Binder design against an SRPBCC domain-containing protein

The target is an SRPBCC domain-containing protein from Bacillota.

Target sequence: MDLIYEFFIHGEPEQIWNVIVSGQETKKVYFGSEIQSTFEIGSPVKYVGPGLDGPSTVHIHGKVLKYEPLKTFVHSYKGGNAYLGGDPRHKESRVSYTLDLIGSCTKLTLIHDHWSEGDPSYESTKKGWWMLLSSIKSLVETGKPLDFSLGLLHDYTE

Starting minibinder sequence: MKKEEVKELLEFLVENARKYGHQSFVFMAMFILDDLKKELPKEEFKEFVEELKKRLEEVIKEEQ

Folding the sequences together gives this model.
């Protein structure tokens, strides 16, 4: 099932876009990971930060599928080889960011689709997007990202 | 998975959170815990997660 999120953020498209495409900004909301890409169609996209392979672990990788500054960014999405690279049920999926200026706010739409059947990361990813997108909104509106501490672990204790 | 390997994984996760900050843990948790859930009996997985949570709460307090 496709994951679809719509957030309405008090800010200009430029402010939100910068958080999505600048590694210094993604580090603040993407759980310590910096996006790395030239943003040319077909070239690599990586989200890199501390992890199983050390401080520069590739957590997510893919390729640029569409890049229209301030409007849309689409890339393929797969968990890094250190994590899910060997699980046959985890295959490449797709992530789309779209910005629409609406009056005095900007709507950020995130779609994560093309999920493989039985992907073991689906439920954690679904929850992770709520946390990440809420943190983007906080960062743009207040200058501070959200700190979820151990909130993600809640679903594993039940 | 062997009991020693589970304990080593726990210490590794706690050490990484302490060194790089607890927020960097989220990606590791998303992938590692899903994989570990498949490999451990349900009760052992629950115990691992509860101990991990306890240890990480200590890390967060140290960051304050």

All structures and outcomes here are computed predictions rather than measurements.

Trial 1. The mutation is Val26 to Glu, in the binder's second helix, where the valine rests against target Phe31. The model expects binding to hold, and the starting design remains the incumbent. Glu26 meets target Ser149 and Leu152 and hydrogen-bonds to the Leu150 backbone. That bond may offset the cost of bringing a charge near nonpolar residues.

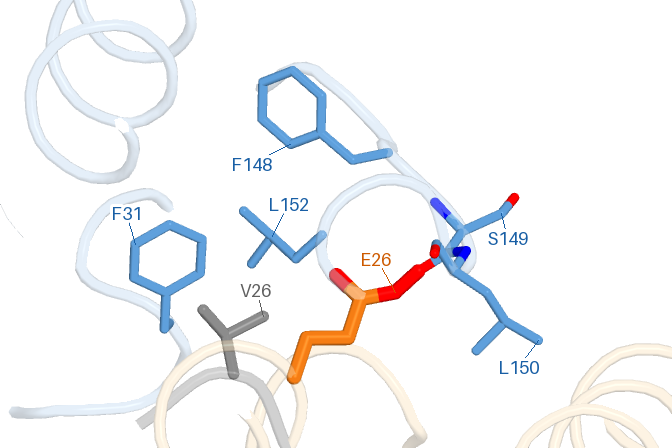
Val26 to Glu, with the old side chain gray, the new one orange, and target Phe31, Phe148, Ser149, Leu150 and Leu152 blue. The close-ups each come from a single predicted structure, whose polar contacts are dashed; the description keeps to bonds found in a majority of the models.

Trial 2. Ala29 to Leu enlarges a second-helix residue that only grazes target Leu152 and Tyr156. Predicted binding is preserved, and the incumbent stays. Leu29 still only brushes target Leu152, so the added bulk seems to find little surface to cover.

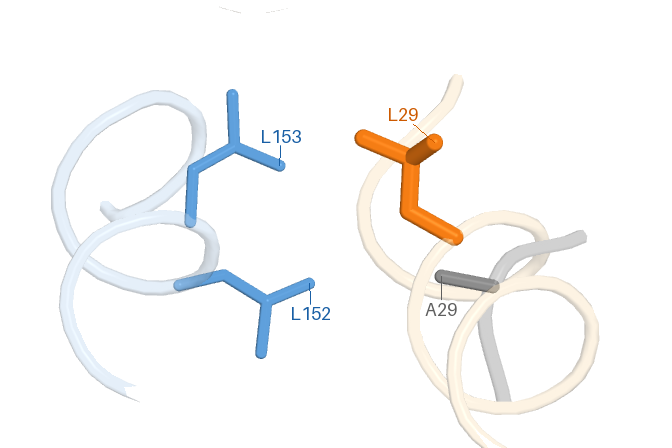
Ala29 to Leu, beside target Leu152 and Leu153.

Trial 3. Phe12 to Trp in the first helix comes with Phe45 to Glu and Ile60 to Ser in the third. Binder Phe12 touches target Leu52, Phe45 touches target Tyr156, and Ile60 touches target Ser149 and Leu150. With these applied, predicted binding should weaken, so they are dropped. The binder cannot be placed reliably, leaving no new contacts to read. Making two nonpolar contact residues polar is a plausible cause, but no mutation is isolated.

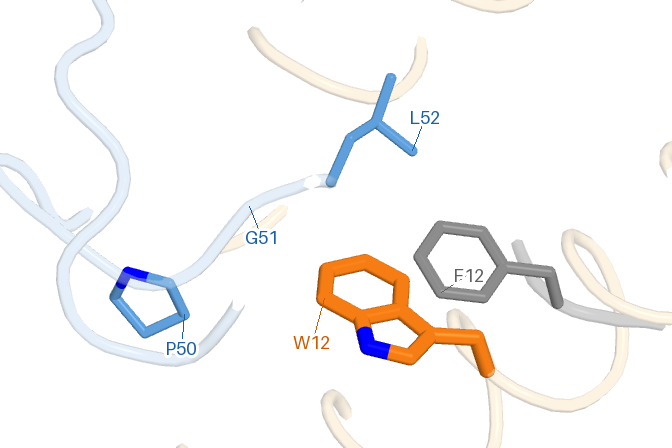
Phe12 to Trp, beside target Pro50, Gly51 and Leu52.

Trial 4. The second helix takes His22 to Lys, Met30 to Trp and Phe31 to Val. His22 hydrogen-bonds to target Asp147, Met30 lies on target Ser124 and Thr125, and binder Phe31 covers a patch around target Tyr83. The bottom line is that predicted binding is unaffected, and the incumbent stands. Trp30 spreads across target Ser124, Lys127, Gly128, Met131 and Leu152, while Lys22 loses the hydrogen bond and Val31 keeps only target Tyr83. Gains and losses may cancel.

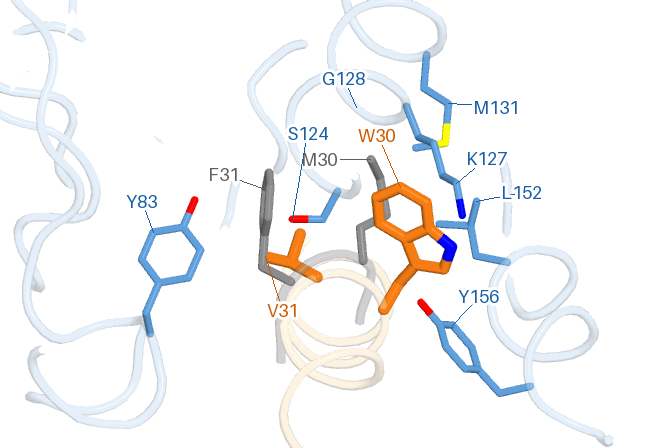
Met30 to Trp and Phe31 to Val, with the old binder overlaid on the new pose, near target Tyr83, Ser124, Lys127 and Met131.

Trial 5. Ile32 to Val in the second helix joins Leu56 to Ile and Glu57 to Met in the third. Ile32 touches target Leu52 and Tyr83, while Leu56 rests on target Leu150, which Glu57 hardly reaches. The variant is predicted to perform on par with the incumbent and is not kept. Val32 has no steady contact, but Ile56 and Met57 both meet target Leu150, suggesting an even trade of nonpolar packing.

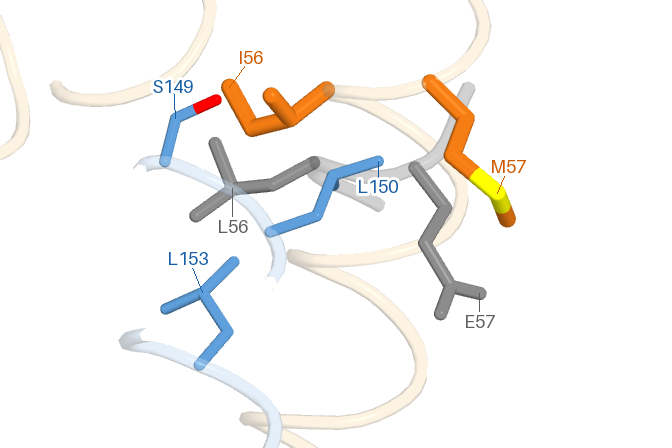
Leu56 to Ile and Glu57 to Met, beside target Ser149, Leu150 and Leu153.

Trial 6. The mutations are His22 to Gln, Gln23 to Tyr and Phe45 to Tyr. His22 and Gln23, at the start of the second helix, both hydrogen-bond to target Asp147, and Phe45 lies against target Tyr156. The model expects binding to fall, and the incumbent stays. No dependable pose emerges. Disturbing both partners of target Asp147 could be responsible, though the three changes cannot be separated.

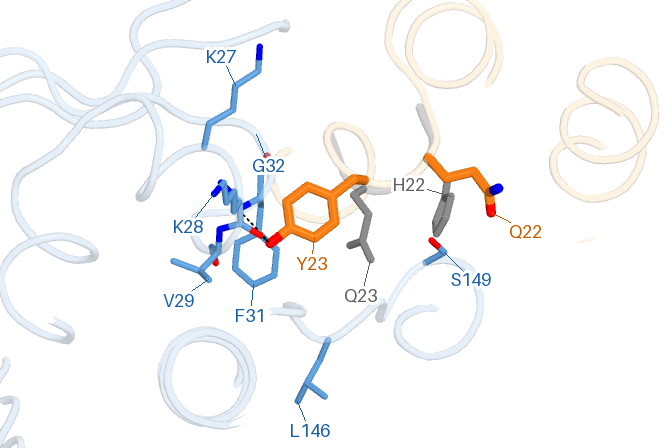
Gln23 to Tyr and His22 to Gln, near target Lys28, Phe31, Leu146 and Ser149.

Trial 7. Val26 to Thr, Met30 to Trp and Leu56 to Tyr come together. Val26 touches target Phe31, Met30 touches target Ser124 and Thr125, and Leu56 touches target Leu150. Predicted binding is greatly improved, and this design becomes the incumbent. Thr26 keeps target Phe31, adds Phe148 and hydrogen-bonds to the Ser149 backbone. Trp30 again spans target Ser124, Lys127, Gly128, Met131 and Leu152, where glycine's lack of a side chain probably leaves room for a broad ring. Tyr56 hydrogen-bonds to target Ser149 and lies on Leu150 and Leu153. Binder Gln23 also trades its bond to target Asp147 for bonds to the target backbone at Lys28 and Phe31. Wider packing and new hydrogen bonds likely cooperate, and the credit belongs to the set.

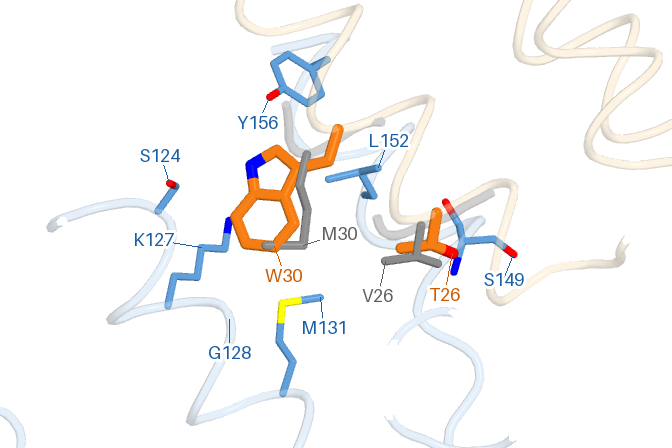
Met30 to Trp and Val26 to Thr, with the old binder overlaid on the new pose, near target Ser124, Gly128, Met131, Ser149 and Leu152.

Trial 8. His22 to Lys, Phe25 to Leu and Phe45 to Met replace three rings. His22 hydrogen-bonds to target Asp147, Phe25 covers target Ser149 and Leu153, and Phe45 meets target Tyr156. With these applied, modelled binding should weaken sharply, so the incumbent stays. Lys22 forms a salt bridge with target Asp147 and Met45 retains target Tyr156, but Leu25 has no steady contact and Gln23 loses its bonds to target Lys28 and Phe31. The salt bridge apparently cannot repay those losses.

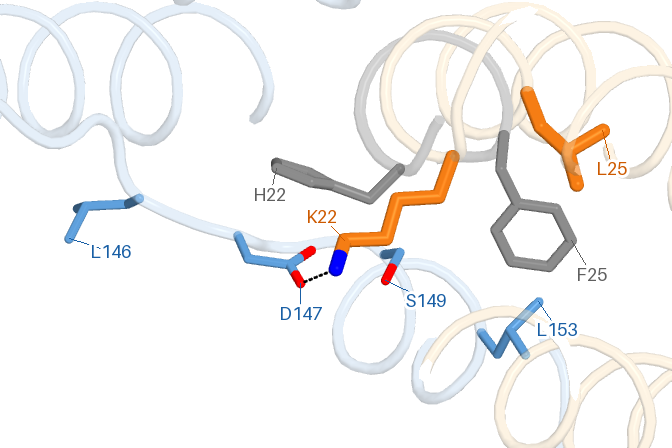
His22 to Lys and Phe25 to Leu, beside target Leu146, Asp147, Ser149 and Leu153.

Trial 9. Lys53 to Ile changes a third-helix residue that leans on target Leu153. The bottom line is much improved predicted binding, and the mutation joins the incumbent. Ile53 keeps target Leu153 and adds His154, while binder Thr26 now touches target Ser149 without the hydrogen bond. A branched hydrocarbon probably suits this leucine surface better than a flexible, charged lysine.

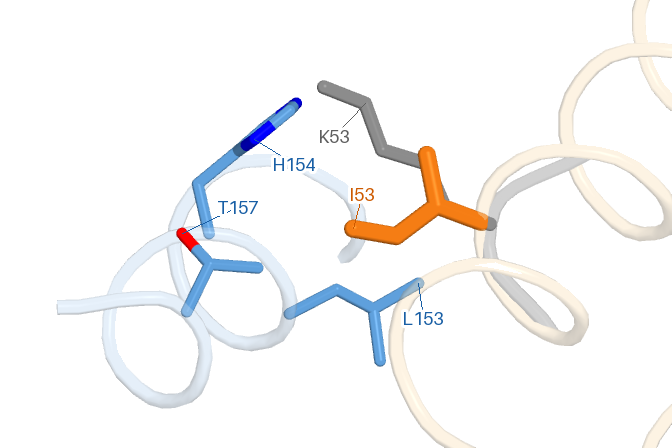
Lys53 to Ile, beside target Leu153, His154 and Thr157.

Trial 10. Ser24 to Glu alters a second-helix residue that sits against target Pro50. The variant is predicted to perform far worse than the incumbent and is dropped. Glu24 meets target Gly32 instead, and neighbouring Gln23 loses its hold on target Lys28. A long, charged side chain may fit poorly between these target loops.

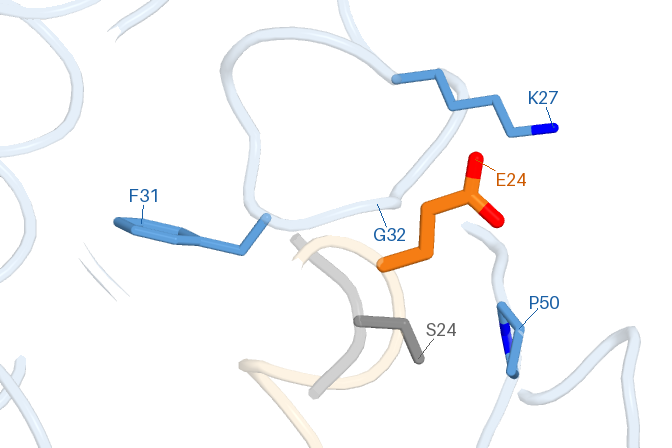
Ser24 to Glu, near target Lys27, Phe31, Gly32 and Pro50.

Trial 11. Trp30 to Tyr swaps the ring lying across target Ser124, Lys127, Gly128, Met131 and Leu152. The model expects binding to fall steeply, so Trp30 stays. Tyr30 hydrogen-bonds to the target backbone at Ser124 and Gly128 but no longer reaches Met131, and binder Gln23 loses backbone bonds to the target. This single change suggests that the site rewards tryptophan's broad nonpolar face more than extra hydrogen bonds.

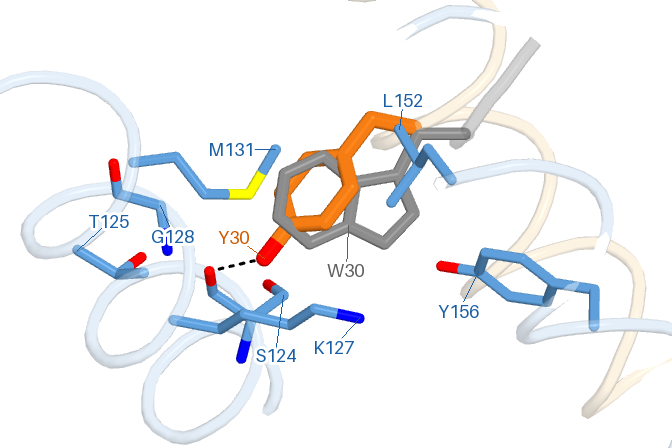
Trp30 to Tyr, among target Ser124, Lys127, Gly128, Met131 and Leu152.

Trial 12. Glu57 to Lys reverses a third-helix charge that only skims target Leu150. Computed binding is preserved, and the incumbent is unchanged. Lys57 settles against target Leu150 with no other contact changing. Methionine here is also tolerated within trial 5, so the position is probably peripheral.

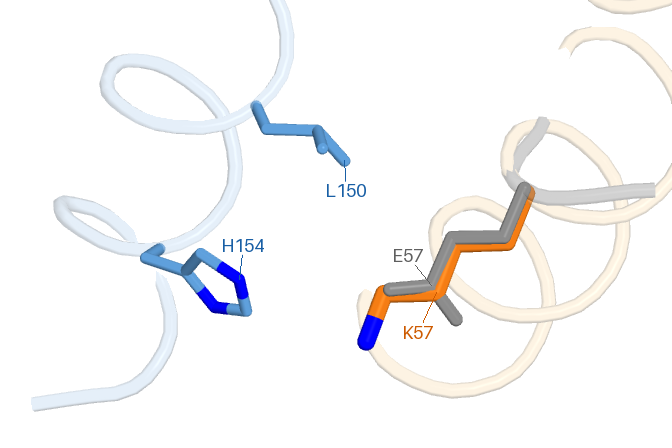
Glu57 to Lys, beside target Leu150 and His154.

Trial 13. The mutations are Thr26 to Glu, Asp34 to Trp and Ile60 to Glu. Thr26 sits among target Phe31, Phe148 and Ser149, Asp34 hydrogen-bonds to target Tyr156, and binder Ile60 touches target Leu150. With these applied, predicted binding should weaken greatly, and none is kept. The pose is too uncertain to supply contacts. Charges beside nonpolar surfaces or bulk at position 34 could be responsible, but Glu26 is tolerated in trial 1 and cannot simply be blamed.

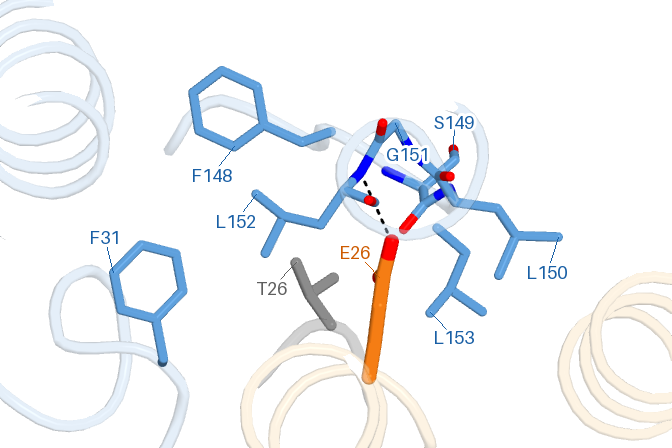
Thr26 to Glu, near target Phe31, Phe148, Ser149 and Leu152.

Trial 14. Met28 to Phe changes the second-helix residue facing target loop residues Gly51 and Leu52. The bottom line is poorer predicted binding, so Met28 stays. Phe28 keeps both contacts and adds target Pro50, so the contacts do not explain the decline. A rigid ring may adapt to the loop less readily than methionine.

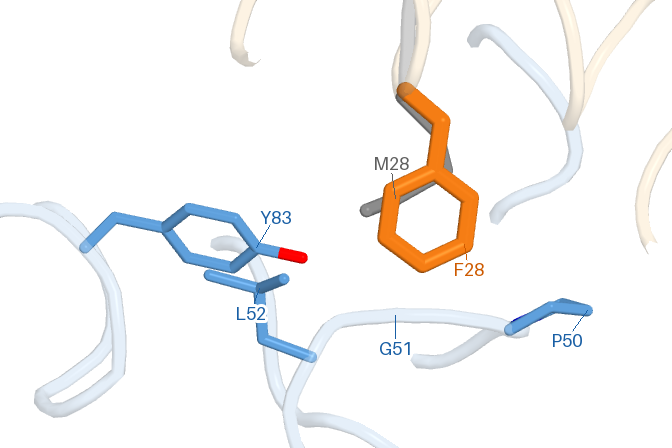
Met28 to Phe, beside target Pro50, Gly51, Leu52 and Tyr83.

Trial 15. His22 to Met, Trp30 to Glu and Asp34 to Glu come together. His22 and Asp34 hydrogen-bond to target Asp147 and Tyr156 respectively, and Trp30 covers the patch around target Gly128. The variant is predicted to perform far worse than the incumbent and is set aside. Glu34 keeps the bond to target Tyr156, but Met22 loses target Asp147. Glu30 forms a salt bridge with target Lys127 while giving up the tryptophan's broad packing. That loss likely contributes, given trial 11, though it is not isolated here.

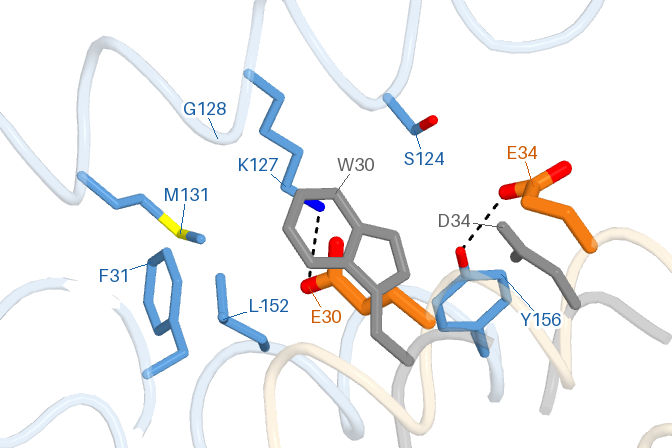
Trp30 to Glu and Asp34 to Glu, near target Ser124, Lys127, Met131 and Tyr156.

Trial 16. Met28 to Arg puts a charge where methionine touches target Gly51 and Leu52. The model expects binding to fall sharply, and the incumbent stands. Arg28 hydrogen-bonds to target His59 instead, the binder shifts, and Gln23 loses target Lys28. Together with trial 14, this suggests that the site prefers a side chain both flexible and nonpolar.

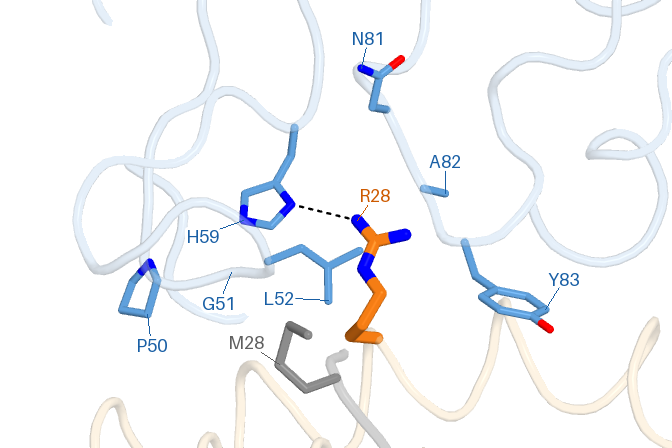
Met28 to Arg, near target Gly51, Leu52, His59 and Tyr83.

Trial 17. Phe31 to Val shrinks the binder residue resting on target Tyr83. Predicted binding is severely impaired, so the phenylalanine stays. Val31 only grazes target Ser124, and binder His22 and Gln23 also lose contacts. Ring-to-ring packing probably helps seat the second helix. The same mutation appears in trial 4, where the arrival of Trp30 may mask its cost.

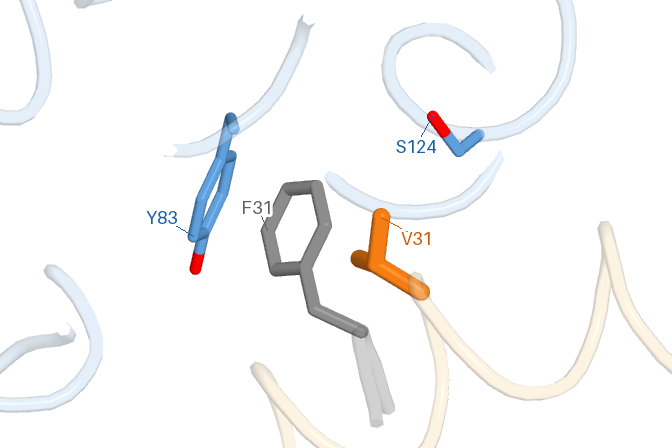
Binder Phe31 to Val, beside target Tyr83 and Ser124.

The best design is the incumbent from trial 9, carrying Val26 to Thr, Met30 to Trp, Lys53 to Ile and Leu56 to Tyr. It is predicted to bind far better than the start, with a confidently modelled interface.

Final sequence: MKKEEVKELLEFLVENARKYGHQSFTFMAWFILDDLKKELPKEEFKEFVEELIKRYEEVIKEEQ

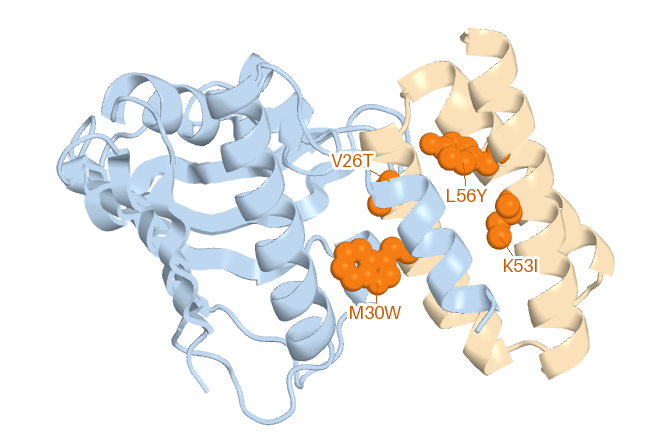
The final complex, with the target pale blue, the binder pale orange and the side chains that differ from the start as orange spheres.

The predictions favor an interface carried by the binder's second and third helices. Single mutations give the firmest guidance: tryptophan at 30 over target Gly128 and Met131, phenylalanine at 31 against target Tyr83, flexible methionine at 28 and small serine at 24 along the target loop from Pro50 to Leu52, and nonpolar isoleucine at 53 against target Leu153 and His154.

Support for binder Thr26 and Tyr56 near target Ser149 comes only from grouped mutations. The same is true of nonpolar Phe25, Phe45 and Ile60, and of the hydrogen bonds from His22 to target Asp147 and from Asp34 to target Tyr156. Binder Gln23 bonds to the target backbone at Lys28, Phe31 and Leu146. Part of that network disappears in every large decline with a readable pose, so it appears worth preserving, whether as a cause or a sign of good seating.

The predictions disfavor smaller side chains at binder positions 30 and 31, long charged ones at 24 and 28, and a rigid ring at 28, while the changes tried at 29 and 57 offer little. Variants that gain a salt bridge or hydrogen bond while giving up established nonpolar packing at best break even.